User: A loop asparagine with an aspartate beside it marks this site on the putative mutator protein MutT4 from Alphaproteobacteria. How does this 93-residue minibinder meet it?

Target: MTARPVLGAIAVLCEDINDAPHVLLVQRGKAPNAGFWGFPGGHVELGETASDAALRELHEETGLTAKAAGHLRNIDVIQRNSNGAVERHYLLVATLCTHPSGTLQAADDAADAAWIPVDALDTSDLKLLDQVAEVAREALARVRRTAPAAPAK

Starting binder: DEEKEEKQRRFRRYLSQLNRQAGNLKKKIKKSPEEALPILKIRRGSAEALLKNKNASDEDKKEAEKFLDIIEVLEKEVEKRIEKEKKKEEKED

Computed backbone of the complex, before any changes:
């Protein structure tokens, strides 16, 4: 059988809480990277778009639903063993999400779930997966660019 | 206005979720106290920031104060468990 990259999707869910931007992160419960925090996500199933998979995984892992608000970036995750052979290869598709609804409850493979202030990502002692802070800042910049400029009604 | 009311609704939802999750946090402290400490610091900071926010209602501030009391108890438990683990490692050396 030929090894192929695996397609994954993550949900980058933003909300302004107490006048500060937050993102929703989950703590991984299983290897690899057990204990690390990252965005909700998982495999894209046959027949799903990447954004549908992101929203499904968000709900499965956290109990929240949300609205997809556009593509953020693709993330290449390539991990090699000590011999240089590719051990893991994912293409992760990050979807910006907004308008969360539901009750936050870590579930499925997630050991925990929490709203984390974006400003805390660089200064906290949380163990973060690669690029979490960078992606969170890109999501915040995207939300600010698309905020309505029209007068309040 | 409606924007201010929506922000207050988001605060109330957030605080309610934090209070409901206290049991999960206790489990995390037992399993891995070193992993619990950073999240406790973040949750304390969020509650303290709400107490300083002029737009927070008296009810929201009361809930944040209750949550801070819970956090203080949990922080003491974390410190105890981390200290116990350090003593265990010293004996094994």
């Amino acid at each position: 059988m030929t090894a192929r990259p695996v397609l994954g999707a993550i949900a980058v869910l933003c909300e302004d809480i107490n006048d500060a931007p937050h993102v929703l992160l989950v703590q991984r419960g299983k290897a690899p990277n057990a204990g690390f925090w990252g965005f909700p996500g998982g495999h894209v199933e046959l027949g799903e778009t990447a954004s549908d998979a992101a929203l499904r995984e968000l709900h499965e892992e956290t109990g929240l639903t949300a609205k997809a608000a556009g593509h953020l970036r693709n993330i290449d995750v390539i991990q090699r063993n000590s011999n240089g052979a590719v051990e893991r290869h994912y293409l992760l598709v990050a979807t910006l999400c907004t308008h969360p609804s539901g009750t936050l409850q870590a579930a499925d493979d997630a050991a925990d779930a929490a709203w984390i202030p974006v400003d805390a990502l660089d200064t906290s002692d949380l163990k973060l997966l690669d690029q979490v802070a960078e992606v969170a800042r890109e999501a915040l910049a995207r939300v600010r660019r698309t905020a309505p400029a029209a007068p309040a009604k | 206005d409606e924007e201010k009311e929506e922000k207050q609704r988001r605060f109330r939802r957030y605080l309610s979720q934090l209070n409901r999750q206290a049991g999960n946090l206790k489990k995390k402290i037992k399993k891995s106290p070193e992993e619990a400490l950073p999240i406790l610091k973040i949750r304390r900071g969020s509650a303290e920031a709400l107490l300083k926010n002029k737009n927070a209602s008296d009810e929201d501030k009361k809930e944040a104060e209750k949550f801070l009391d819970i956090i203080e108890v949990l922080e003491k438990e974390v410190e105890k468990r981390i200290e116990k683990e350090k003593k265990k490692e010293e004996k094994e050396d």

Expert: The binder's K7, F11 and N53 gather around that pair, the target's N18 and D19. Along the binder's first helix, Y14 rests on target I17 and W115, and K28 pairs with target D112. From the second helix, P38 and I42 cover the area around target L126. All structures and binding effects here are computed estimates that await experimental confirmation.

User: Give me a call on E35->Q + E90->G: keep, cut, or indifferent?

Expert: Indifferent; predicted binding is flat, so the starting design stays. Binder Q35 retains the hydrogen bond to target Q27 but loses the salt bridge to K127, and binder K41 loses its bridge to target D125. Position 90 makes no steady contact either way. Those charge pairs appear dispensable.

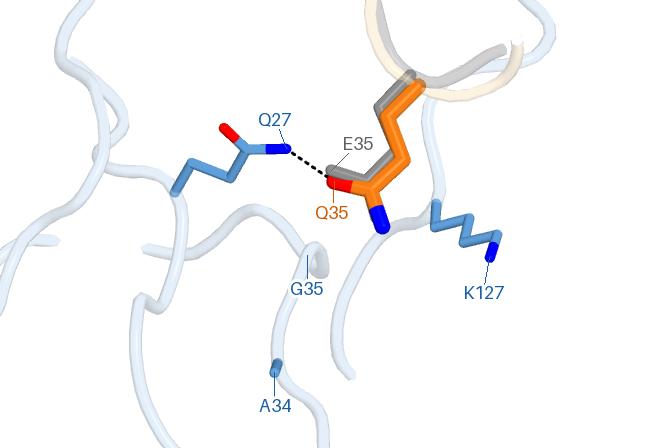
E35->Q beside target Q27, G35 and K127, with the old side chain gray, the new one orange and target residues blue. Only one of the repeated predictions is pictured each time, with dashes for its possible hydrogen bonds; the text follows the consensus of the predictions, so the two can differ.

User: Is binding preserved, improved, or reduced following F11->N + Q17->E + N24->R?

Expert: Improved, by prediction, and all three carry forward. Binder F11 lay against target I17 and N18, whereas N11 stays against N18 and hydrogen-bonds to its backbone. Binder E17 still rests on target L104. Binder N24 only grazed target D112, but the longer, positive R24 forms a salt bridge with it. The new polar contacts plausibly help, though the credit cannot be divided.

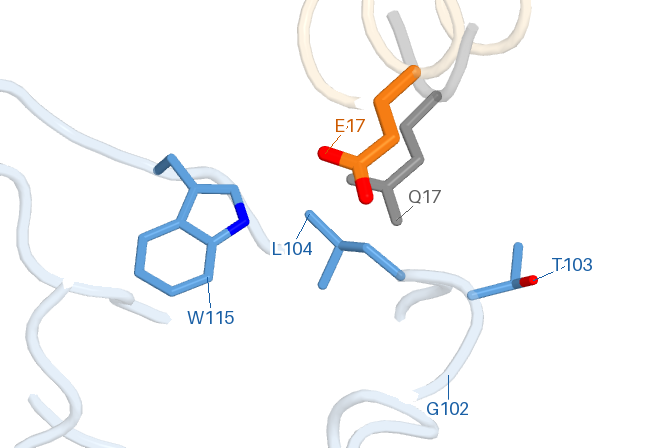
Q17->E near target T103, L104 and W115.

User: Is the interaction likely to be reinforced by I39->L + L50->M?

Expert: Yes, it is predicted to be reinforced, making this the best design so far. Binder position 39 still leans on target W37 and position 50 on target N18, while binder I42 gains contact with target A120. With the partners unchanged, the reshaped hydrophobic side chains may simply fit better.

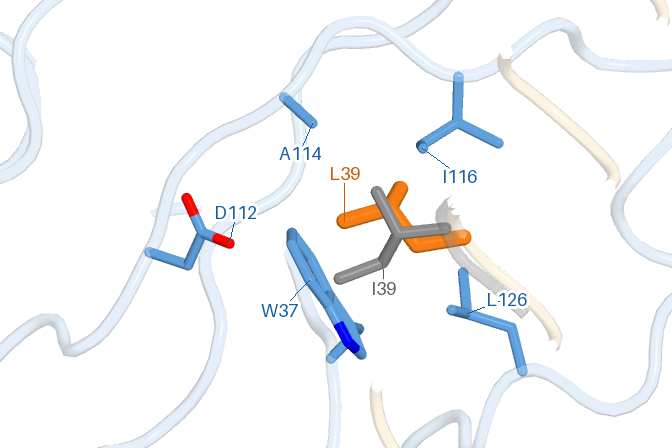
I39->L among target W37, I116 and L126.

User: Evaluate E17->R + P38->I + L39->F against the best design so far.

Expert: It is expected to underperform badly, so it is dropped. No reliable bound arrangement emerges. In the best design so far, binder E17 touches target L104 and hydrogen-bonds to W115, P38 sits on target D125 and L126, and L39 meets target W37. Reversing a charge while enlarging two interface side chains could upset both helices' fit, but no single cause can be identified.

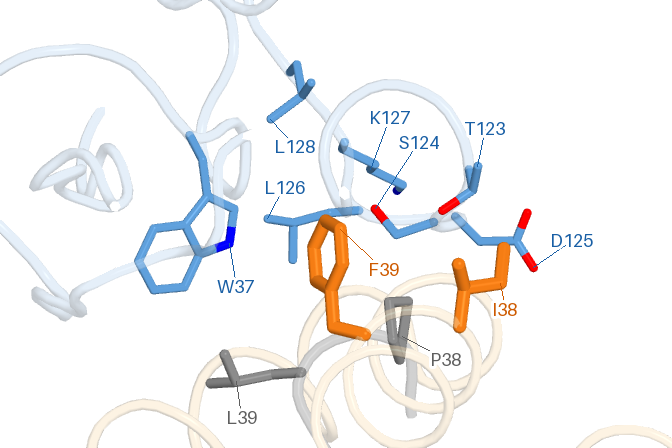
P38->I and L39->F near target W37, D125 and L126, with the variant laid onto the earlier design's pose.

User: Is E35->R + S46->T a favourable change?

Expert: No, it is predicted to be unfavourable and is discarded. Binder E35 hydrogen-bonded to target Q27, whereas R35 only brushes Q27 and G35. Binder position 46 remains marginal near target N18 and P117, with threonine also skimming H22. The lost hydrogen bond is a reasonable suspect, though threonine may contribute.

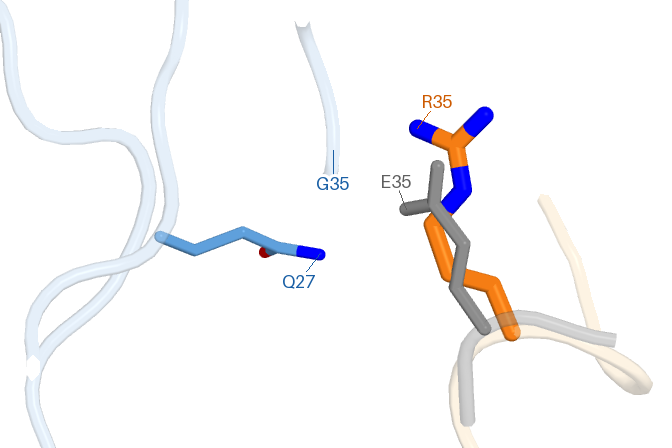
E35->R beside target Q27 and G35.

User: What is your call on E35->Q alone?

Expert: Indifferent; modelled binding is about level, and E35 stays. Glutamine has glutamate's reach and preserves the hydrogen bond to target Q27, suggesting that this position does not need a negative charge.

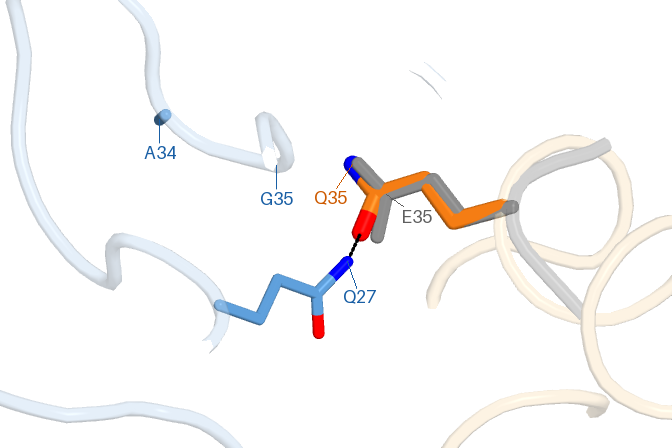
E35->Q near target Q27, A34 and G35.

User: Does N11->D + R24->L preserve, improve, or reduce binding?

Expert: It reduces predicted binding, so neither mutation is kept. Binder D11 holds the same contacts with target N18 as N11. Leucine, however, loses R24's salt bridge and packing with target D112 and its hydrogen bond to the A111 backbone. Binder A49 and N53 also lose contacts with the N18 and D19 loop. Removing arginine probably costs something, but so might placing an acid near target D19.

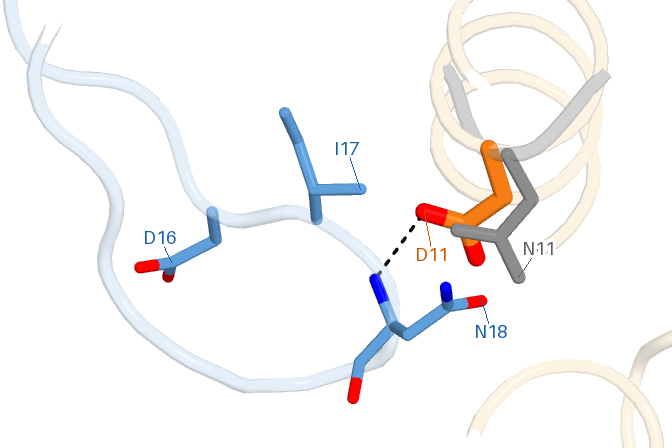
N11->D beside target D16, I17 and N18.

User: Is V78->A likely to reinforce the interaction?

Expert: No, the prediction leaves it much as it is, and V78 stays. This position on the binder's third helix has no steady target contact with either side chain.

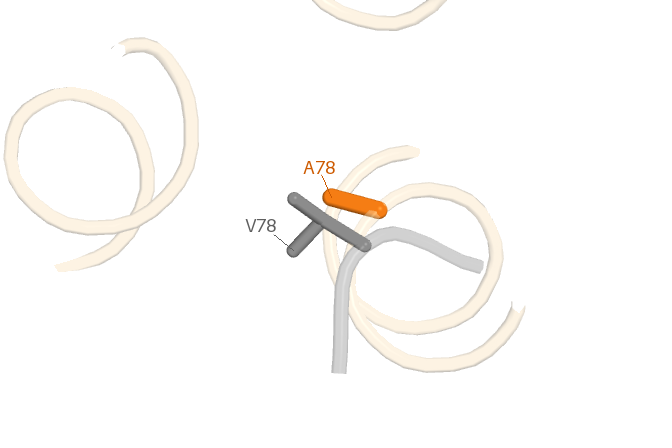
V78->A, with no target residue close enough to draw.

User: How does R10->K + R13->P + E17->V compare with the best design so far?

Expert: It falls far below it in the prediction and is rejected. Binder R10 touched target E15 and bonded to the D16 backbone, while R13 bonded to the backbone of target P100 and G102. Neither replacement holds a steady contact. Binder V17 leaves target L104 and W115 for I17. The binder shifts, making some new contacts, but its K7 and N11 let go of target D19 and N18. Proline may distort the first helix, although the lost polar groups could matter as much.

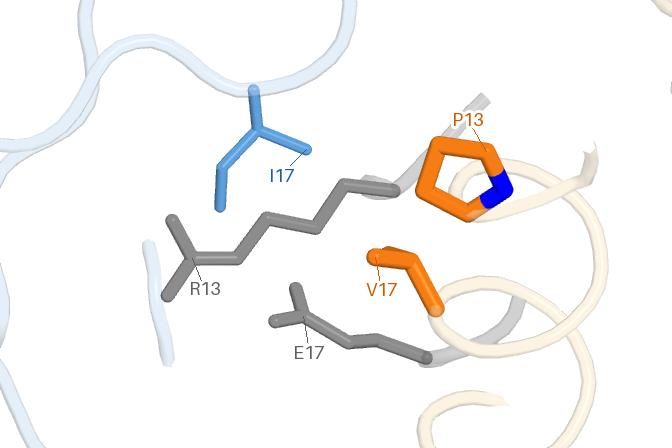
R13->P and E17->V near target I17, with the old binder laid onto the new pose.

User: Would E90->K be favourable for binding?

Expert: It is computed to be neutral and is not adopted. Binder position 90, on the third helix, makes no lasting target contact before or after, which likely explains why reversing its charge matters so little.

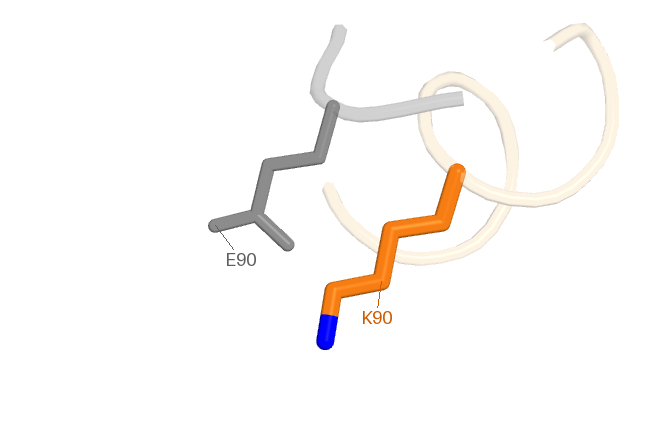
E90->K, with the old binder laid onto the new pose and no target residue close enough to draw.

User: Keep, cut, or indifferent on N53->H?

Expert: Cut; predicted binding worsens. In the binder's loop, N53 hydrogen-bonds to both target N18 and D19. Histidine touches both but bonds only to D19. Binder N55 also loses its bond to D19, though N11 gains one to target N18. The compact amide seems to suit this polar network better than a ring.

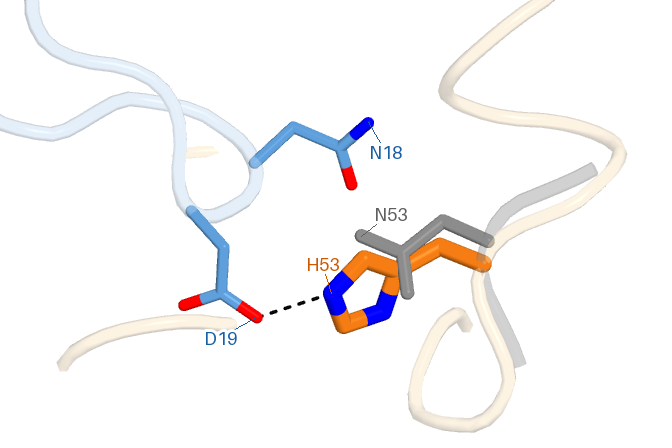
N53->H beside target N18 and D19.

User: Is binding preserved, improved, or reduced by A47->L?

Expert: Improved in the model, so this becomes the best design so far. Neither residue at binder position 47 steadily touches the target. Elsewhere, binder R20 gains contact with target T103, and N53 adds a hydrogen bond to the N18 backbone. Leucine might steady the binder's second helix, but the contacts do not establish that.

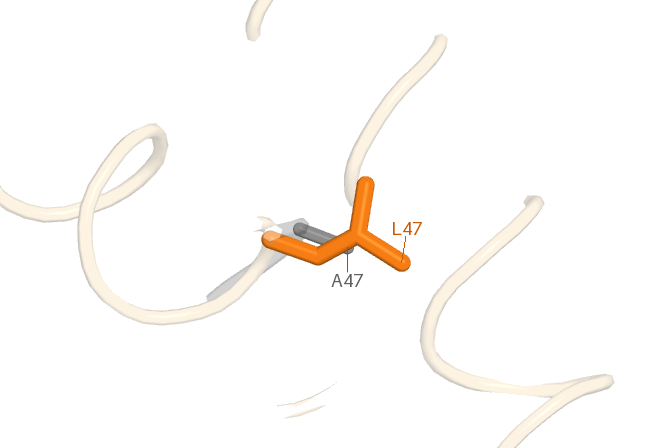
A47->L, with no target residue close enough to draw.

User: Should A49->K reinforce the interaction?

Expert: No, predicted binding is about unchanged, so A49 stays. Alanine grazes target N18, and lysine extends that light contact to target D19 and A20 without forming a salt bridge. Binder E35 pairs with target K127 and S46 bonds through its backbone to target N18, while N53 loses its packing and backbone bond there. These changes may offset each other.

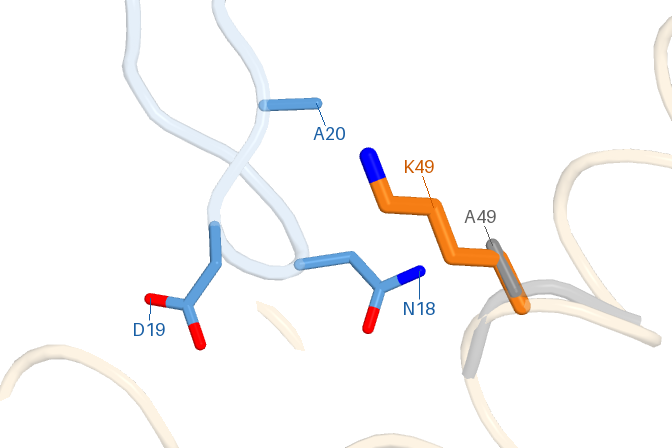
A49->K near target N18, D19 and A20.

User: Evaluate A56->R against the best design so far.

Expert: It is predicted to underperform by a wide margin and is dropped. Both residues at this binder loop position merely skim target N18. Farther away, binder R13 loses its bond to target P100 and R24 loses contacts with target A111 and D112, while E17 gains a bond to the target's L104 backbone. Arginine might disturb the loop and the binder's seating, but the local contacts do not explain so large a loss.

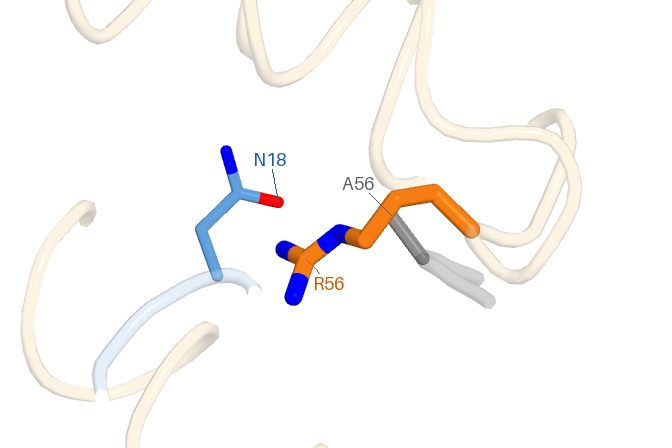
A56->R beside target N18.

User: With L47 in place, is E35->Q favourable?

Expert: It is again predicted to be neutral, and E35 remains. The hydrogen bond to target Q27 survives. Binder R13 trades its bond to the target's G102 backbone for a salt bridge with E15, at no apparent net cost.

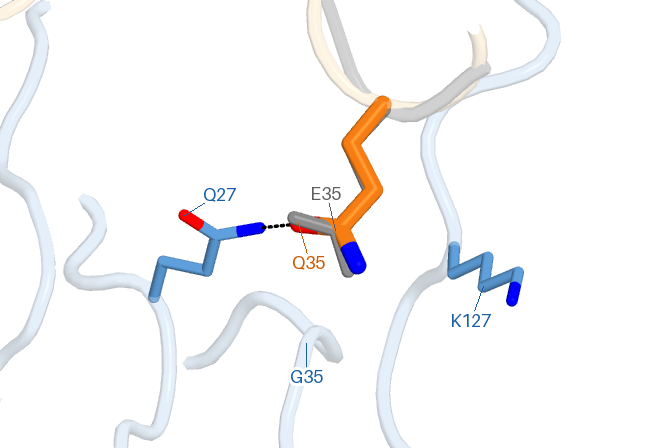
E35->Q near target Q27, G35 and K127.

User: What is your call on N11->H + R20->Y + N53->T?

Expert: Cut; modelled binding worsens sharply. Binder H11 retains N11's contacts with target N18. Binder Y20 exchanges R20's contact with target T103 for packing and a hydrogen bond with Q105. Binder T53 keeps the bond to target D19 but loses all of N53's contacts with N18, which a new backbone bond from binder S46 apparently fails to replace. That echoes the histidine variant at position 53, though all three mutations could contribute.

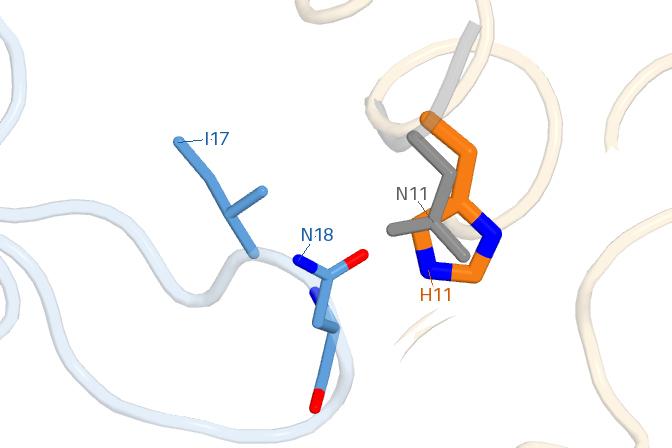
N11->H beside target I17 and N18.

User: Which design comes out best, and what does this target want?

Expert: The best carries F11->N + Q17->E + N24->R + I39->L + A47->L + L50->M. It is predicted to bind far better than the start, with a confidently modelled interface.

Final binder: DEEKEEKQRRNRRYLSELNRQAGRLKKKIKKSPEEALPLLKIRRGSLEAMLKNKNASDEDKKEAEKFLDIIEVLEKEVEKRIEKEKKKEEKED

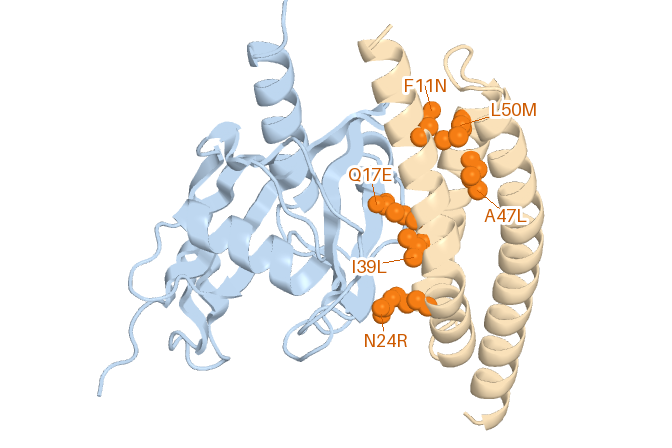
The final complex, with the target pale blue, the binder pale orange and side chains that differ from the start as orange spheres.

The predictions favour hydrogen-bonding partners around target N18 and D19. Binder N53 has the clearest support, joined by N11, N55, a salt bridge from K7 and packing from M50.

Along the first helix, they favour long polar side chains: binder R10 and R13 reaching the target backbone, E17 meeting target L104 and W115, and R24 at target A111 and D112. That evidence comes mostly from combined mutations. Binder position 35 takes glutamate or glutamine to reach target Q27.

Nonpolar contact comes from binder Y14 on target I17 and W115, and from P38 and I42 around target L126, though Y14 and I42 are never varied. Leucine is favoured at binder position 47 without direct contact, and at 39 together with M50.

The predictions argue against histidine at binder position 53 and arginine at 56. More tentatively, they disfavour threonine at 53, proline at 13, leucine at 24, arginine at 35 and added bulk at 38 and 39.